Side-chain changes in a minibinder against FabZ

A loop phenylalanine, flanked by small nonpolar residues, marked one part of the site on the target, the 3-hydroxyacyl-[acyl-carrier-protein] dehydratase FabZ of Burkholderia thailandensis. The site also took in a helix, a strand and other loops. All structures and shifts in binding were computed, and none was checked by measurement.

Target sequence: MRRTIMSTEKINFDIHKILTLLPHRYPILLVDRVLELEPHKSIKALKNVTVNEPFFTGHFPKRPVMPGVLIIEALAQAAALLTFAEAEPKDPENTLYYFVGIDNARFKRVVEPGDQLILNVTFERYIRGIWKFKAVAEVDGKVAAEAELMCTVKTADAAP

Starting binder, 73 residues: GVRRIVERLRERPDVVAKLQGHGEVDEPVSVELESEDTLVMRYGDQALRVNLANPEENPFARAFLRVFEELMR

Co-folded model of the target and the binder:
Amino acid sequence: MRRTIMSTEKINFDIHKILTLLPHRYPILLVDRVLELEPHKSIKALKNVTVNEPFFTGHFPKRPVMPGVLIIEALAQAAALLTFAEAEPKDPENTLYYFVGIDNARFKRVVEPGDQLILNVTFERYIRGIWKFKAVAEVDGKVAAEAELMCTVKTADAAP
Amino acid sequence: GVRRIVERLRERPDVVAKLQGHGEVDEPVSVELESEDTLVMRYGDQALRVNLANPEENPFARAFLRVFEELMR
Repeated sequence: MRRTIMSTEKINFDIHKILTLLPHRYPILLVDRVLELEPHKSIKALKNVTVNEPFFTGHFPKRPVMPGVLIIEALAQAAALLTFAEAEPKDPENTLYYFVGIDNARFKRVVEPGDQLILNVTFERYIRGIWKFKAVAEVDGKVAAEAELMCTVKTADAAP
Repeated sequence: GVRRIVERLRERPDVVAKLQGHGEVDEPVSVELESEDTLVMRYGDQALRVNLANPEENPFARAFLRVFEELMR
């Protein structure tokens, strides 16, 4: 076992804990539950996709599809939860976690109402305030989307 | 502004597909300026309407702009 002592603890938590870690609220909070989190390593989170999502109000097509832009945003929020669960922000309402790069984004299956979107994010490295992750969104055990994300943290009273 | 984004998206149907959640361009794609601040992207019979007014107060607009710029790279 390469990483032995710190990787044995697995965590799960509900929306109430998520609300303490992320500033996102309706209509842009896209993580409903953390199913499994290994500090410093990985997170598996859940977004339930319903017919009542706010992103369906602009147009209601014959086949509603979760926009790819929001799948990527959900993966970034899961990455933020992985980062913040170990080092909780002192002022989460004024802490911004935003991505500064997206590489190799691929969309393989549409995501529809009725799907449970599983957000799998693995930490890769941290250099000078920038976290890099491999991120995979799945439905029914099959990849729907994937990307490499680079993210950073800033306080809201600092220039972005 | 939004007119410029529409012009750029019209040149990149692959990005339009991704922004709508599709991996390939297997359907007709179009992008229209619906108003000063709103664009509509169509992929087959799917349409995504994006209002980009006041992005500092509109979290969907902020998310769209961030992902759009990175996918256009």

At the start, binder Leu19 made backbone hydrogen bonds with target Gly68 and Val69, and binder Gly23 did so with target Phe107. The binder's third strand ran along target loop residues 58 to 67, and its third helix lay across target Ile28, Val69, Leu70, Glu73 and Ile102. Each variant was made from the incumbent, the best design so far, and compared with it.

Variant 1. With Gly21 to Thr, predicted binding came out far weaker than for the incumbent. This binder loop glycine had grazed target Met66 to Gly68, Phe107 and Val110, and the variant could not be placed reliably. The loop probably lacked room for a side chain or needed glycine's backbone freedom.

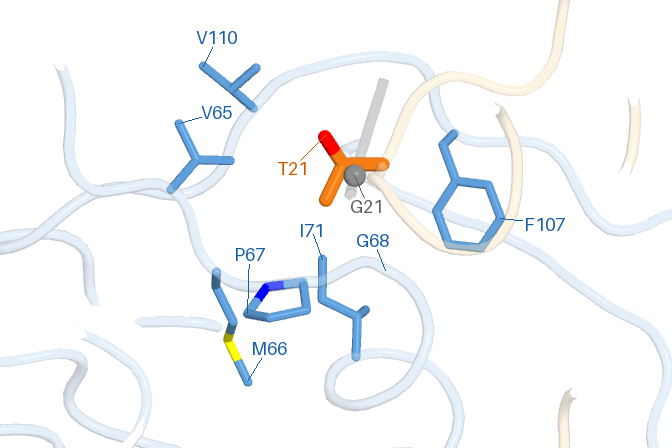
Gly21 to Thr, with the old residue gray, the new one orange and target residues, including Pro67, Gly68 and Phe107, blue. Here and below, any dashes link polar atoms that lie close in one sampled model; the text follows the consensus of the predictions, so the two can differ.

Variant 2. Once His22 to Arg and Gln46 to Glu were made, the modelled interaction was undermined. In the binder loop, Arg22 kept histidine's contact with target Val110 but brought a positive charge near target Arg63. On the third strand, Glu46 left target Val65 and hydrogen-bonded to the Arg63 backbone. Charge repulsion and the loss of binder Gly23's backbone bond may have contributed, but neither change was isolated.

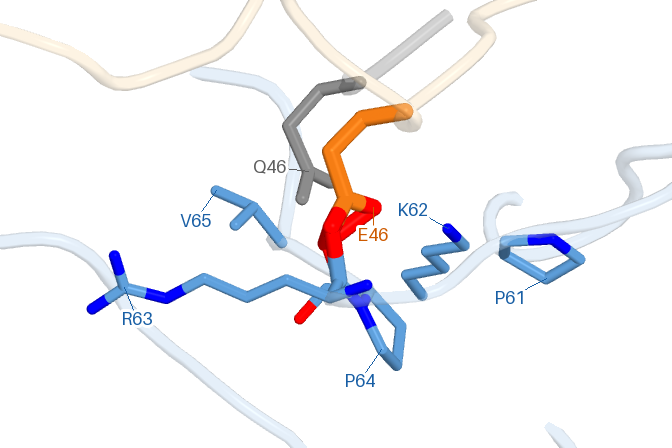
Gln46 to Glu beside target Arg63, Pro64 and Val65.

Variant 3. With Lys18 to Ile and Ala47 to Val, the binder was predicted to hold the target less firmly. Lys18, in the second helix, had rested on target Phe107, while Ala47, on the third strand, had skimmed target His59 and Pro61. No dependable pose emerged to show which change mattered.

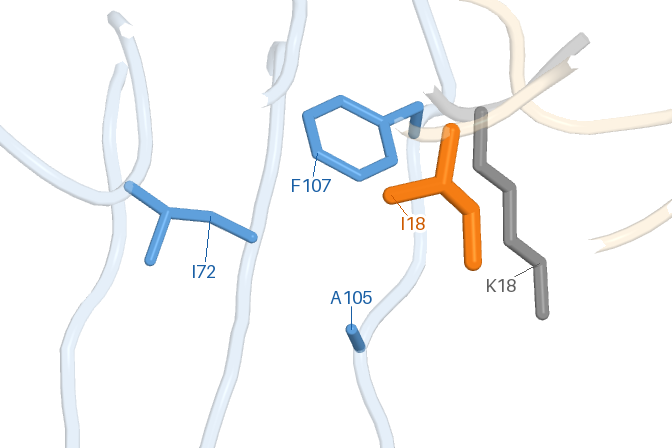
Lys18 to Ile beside target Ile72, Ala105 and Phe107.

Variant 4. With Gly21 to Arg and Phe64 to Tyr, computed binding came out weaker. Tyr64, in the third helix, met target Val69 more fully than phenylalanine had, but Arg21 kept only a faint contact with target Phe107. The binder shifted and lost its Gly23 backbone bond, possibly because the loop could not accommodate arginine.

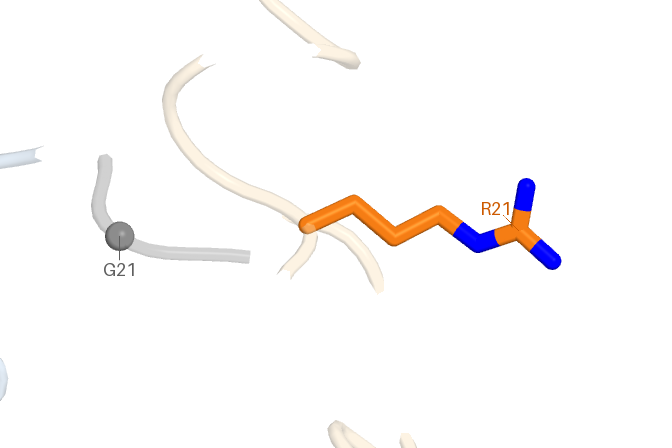
Gly21 to Arg, with the old binder laid onto the new pose and no target residue near enough to draw.

Variant 5. Once Ala47 was changed to Thr, the predicted interaction was weakened. Alanine had hardly reached the target, whereas threonine lay against target Phe60. The strand gained contacts, but binder Val67 left target Ile72 and binder Arg73 lost its salt bridge to target Asp103. The strand's gains may have come at the third helix's expense.

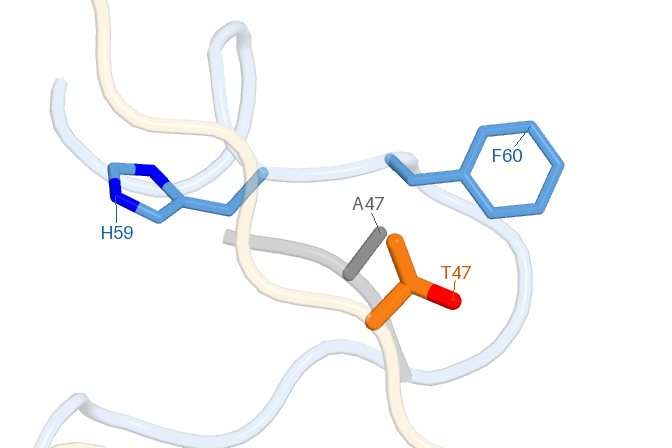
Ala47 to Thr beside target His59 and Phe60.

Variant 6. With Glu70 to Gln, the binder was predicted to hold the target more firmly, and this variant became the incumbent. Both side chains, late in the third helix, rested on target Ile102, so the contacts did not explain the gain. Glutamine has much the same shape without the charge, which may have suited a nonpolar spot next to the target's acidic Asp103.

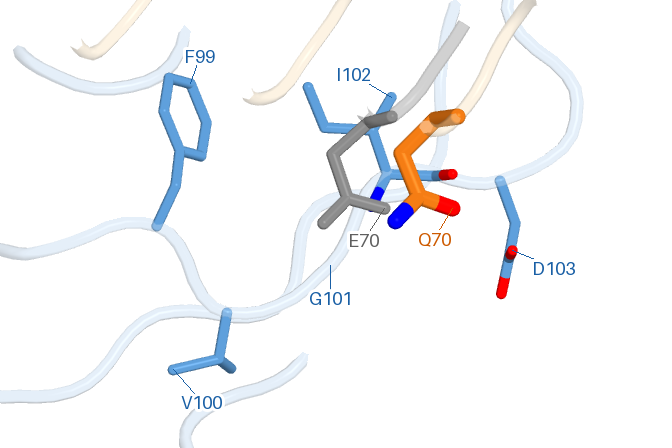
Glu70 to Gln beside target Gly101, Ile102 and Asp103.

Variant 7. With Gln20 to Met, predicted binding came out about equal to the incumbent's, and the change was not kept. Either side chain at this second-helix position only brushed target Val65 to Gly68, which suggested that glutamine's amide contributed little.

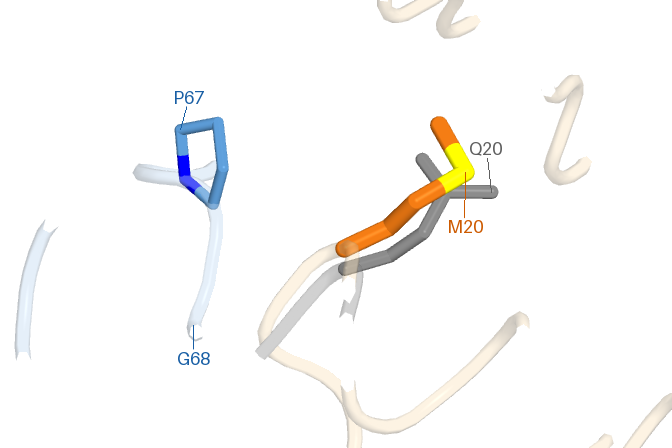
Gln20 to Met beside target Pro67 and Gly68.

Variant 8. Once Asp45 was changed to Tyr, the computed interaction was undermined. This binder loop residue lay against target Lys62 before and after, and the third helix even gained contacts. Removing a negative charge beside target Lys62 and Arg63 plausibly cost more than the ring returned.

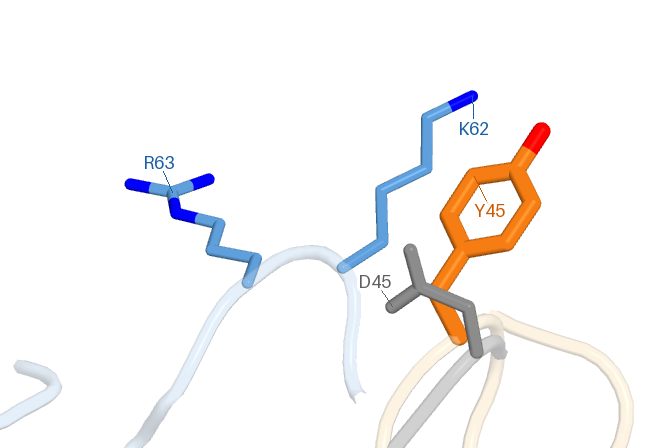
Asp45 to Tyr beside target Lys62 and Arg63.

Variant 9. With Ala63 to Val, the modelled binder held the target more firmly, and the change joined Gln70 in the incumbent. From the third helix, alanine had reached target Glu73, while valine also reached target Ile28. Binder Arg66, Val67 and Gln70 gained contacts with target Tyr98, Phe99 and Gly101, respectively. The larger nonpolar side chain probably filled spare room and seated the helix better.

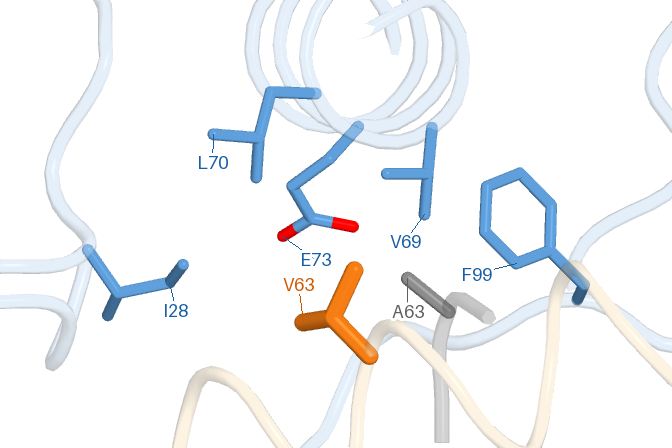
Ala63 to Val among target Ile28, Val69, Leu70 and Glu73.

Variant 10. With Gln46 to Asn and Gln70 to Glu, predicted binding came out weaker. The shorter Asn46 traded contact with target Val65 for a hydrogen bond to the target Arg63 backbone. Glu70 stayed on target Gly101 and Ile102 but lacked glutamine's bond to the Ile102 backbone. The restored charge was a likely contributor, given variant 6, though Asn46 may have shared the cost.

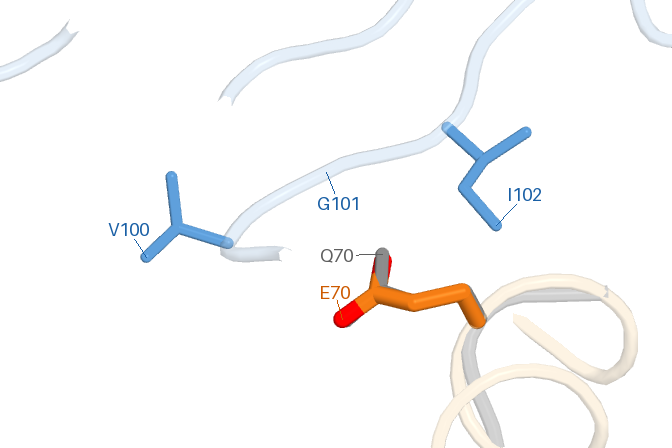
Gln70 to Glu beside target Val100, Gly101 and Ile102.

Variant 11. Once Gln20 to Leu and Gly21 to Arg were made, the modelled interaction was severely undermined. Leu20 touched the target as lightly as glutamine had. Arg21 settled on target Val110, binder His22 lost that contact, and binder Lys18 and Gly23 lost their bonds to the backbone of target Ala105 and Phe107. This fitted a loop disturbed at position 21, although leucine's share was unknown.

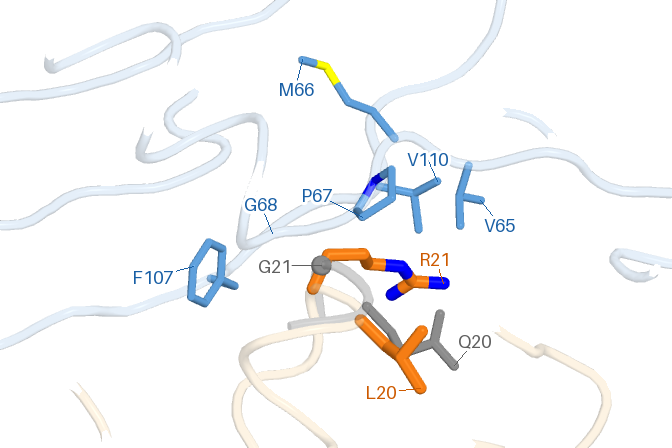
Gln20 to Leu and Gly21 to Arg near target Pro67, Phe107 and Val110.

Variant 12. With Arg73 to Lys, the binder was expected to hold the target about as firmly, and the incumbent stayed. The binder's terminal arginine by now only skimmed target Gly101, and lysine likewise skimmed target Val100. Exchanging positive side chains at this edge apparently mattered little.

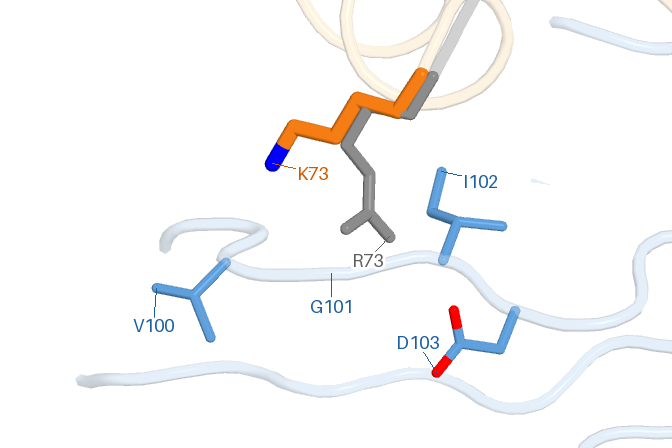
Arg73 to Lys near target Val100 to Asp103.

Variant 13. With Gln20 to Phe, computed binding came out far weaker. The ring, like glutamine, made only glancing contact with target Val65 to Gly68. Elsewhere, binder Lys18 lost its bond to target Ala105, and the third helix lost contacts with target Tyr98 and Phe99. A rigid ring may have fitted worse than flexible glutamine or methionine, but the local contacts did not explain so large a loss.

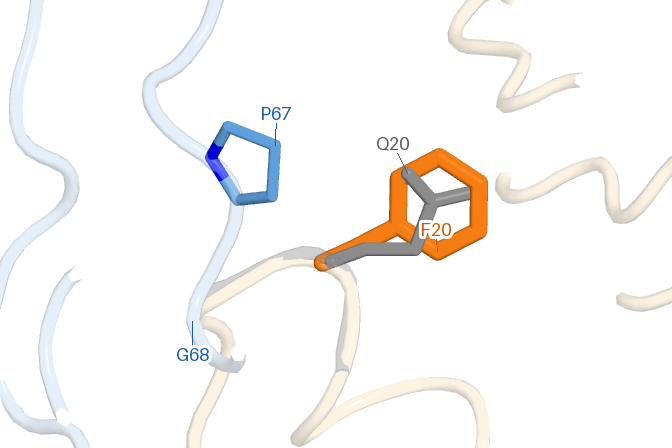
Gln20 to Phe beside target Pro67 and Gly68.

Variant 14. Once His22 to Phe and Arg49 to Asn were made, the predicted interaction was preserved at about the incumbent's level, and neither was kept. Phe22 retained target Val110 and added target Val65, which binder Gln46 gave up. On the third strand, Asn49 touched and hydrogen-bonded to target His59 as arginine had. Both seemed able to fill the old roles.

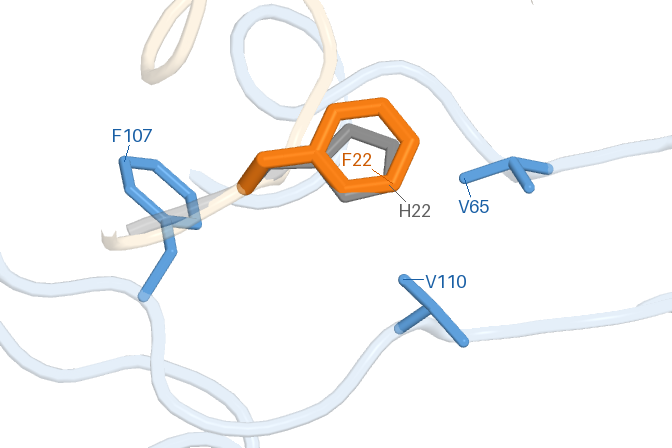
His22 to Phe beside target Val65, Phe107 and Val110.

Variant 15. With Gly21 to Tyr and Phe60 to Val, the binder was predicted to hold the target far less firmly. Tyr21 leaned on target Val65, while binder Lys18 came away from target Ala105 and Phe107, and binder Leu19 lost its backbone bond to target Val69. In the third helix, Val60 kept phenylalanine's contact with target Leu70. Loop crowding was again plausible, but the smaller residue at 60 could also have contributed.

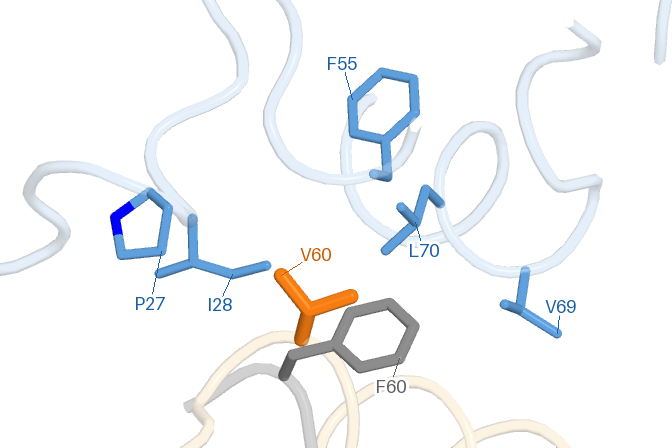
Binder Phe60 to Val among target Ile28, Phe55 and Leu70.

Variant 16. With Leu48 to Arg, modelled binding came out about equal, and the incumbent stayed. This third-strand residue kept target Pro67, reached target His59 and added hydrogen bonds to the backbone of target Phe55 and Val65. The cost of partly burying a charge, along with nonpolar contacts lost elsewhere, may have cancelled those gains.

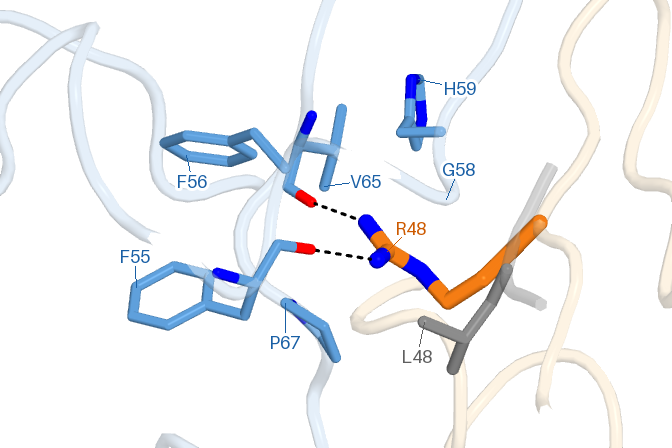
Leu48 to Arg among target Phe55, His59, Val65 and Pro67.

Variant 17. Once Gln20 to Met and Glu57 to Gln were made, the predicted interaction was strengthened, and both entered the incumbent. Met20 still only brushed target Val65 to Gly68, and binder loop position 57 had no lasting target contact in either form, so the contacts offered no explanation. Methionine alone had been neutral on an earlier incumbent, which pointed tentatively to the charge removal or to the combination.

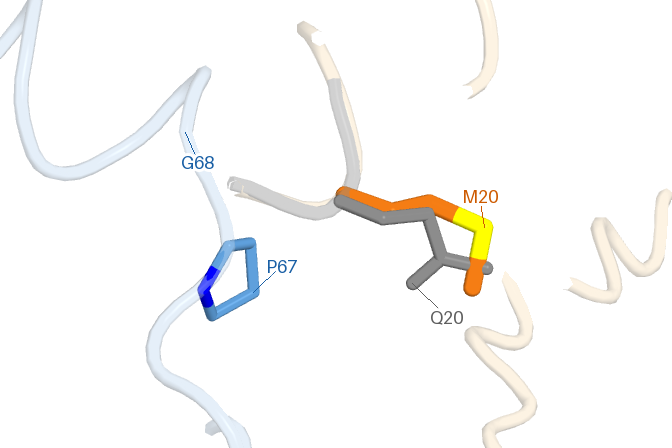
Gln20 to Met near target Pro67 and Gly68.

Variant 18. With Gln70 to Glu, the modelled binder held the target less firmly, and glutamine stayed. Glutamate kept the contacts with target Gly101 and Ile102 and even added a hydrogen bond to the Ile102 backbone. Together with variant 6, this suggested that charge mattered more here than that bond.

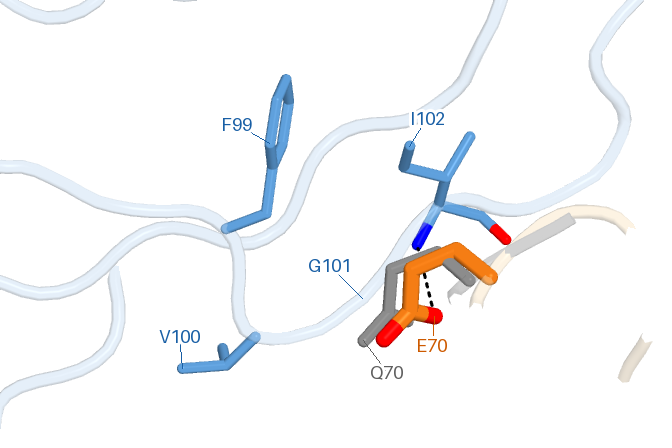
Gln70 to Glu beside target Phe99 to Ile102.

The best design overall was variant 17, which carried Gln20 to Met, Glu57 to Gln, Ala63 to Val and Glu70 to Gln. Its predicted binding was far better than that of the starting binder, and its interface was modelled with confidence.

Final binder: GVRRIVERLRERPDVVAKLMGHGEVDEPVSVELESEDTLVMRYGDQALRVNLANPEQNPFARVFLRVFEQLMR

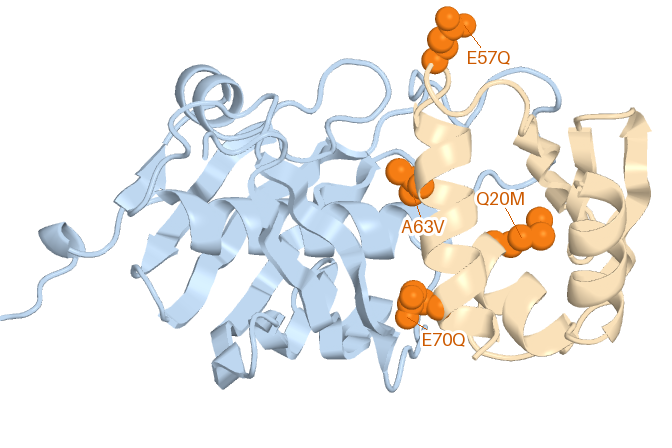
The final complex, with the target pale blue, the binder pale orange and side chains that differ from the start as orange spheres.

The predictions favored a binder anchored by backbone hydrogen bonds from Leu19 to target Gly68 and Val69, and from Gly23 to target Phe107. Around these, the binder did best with glycine at 21, flexible methionine or glutamine at 20, Lys18 against target Phe107, and a histidine or phenylalanine ring at 22 against target Val110.

Along the third helix, they favored a largely nonpolar face: binder Phe60 on target Pro27, Ile28, Pro54, Phe55 and Leu70, valine at 63 reaching target Ile28, Val67 on target Val69 and Ile102, and neutral glutamine at 70. Beside target Lys62, aspartate was preferred to tyrosine at binder position 45, while binder positions 48, 49 and 73 tolerated the substitutions tried.

The predictions weighed most heavily against replacing Gly21 or putting phenylalanine at 20. They also disfavored threonine at 47, a negative charge at 70 and, less certainly, a positive charge near target Arg63.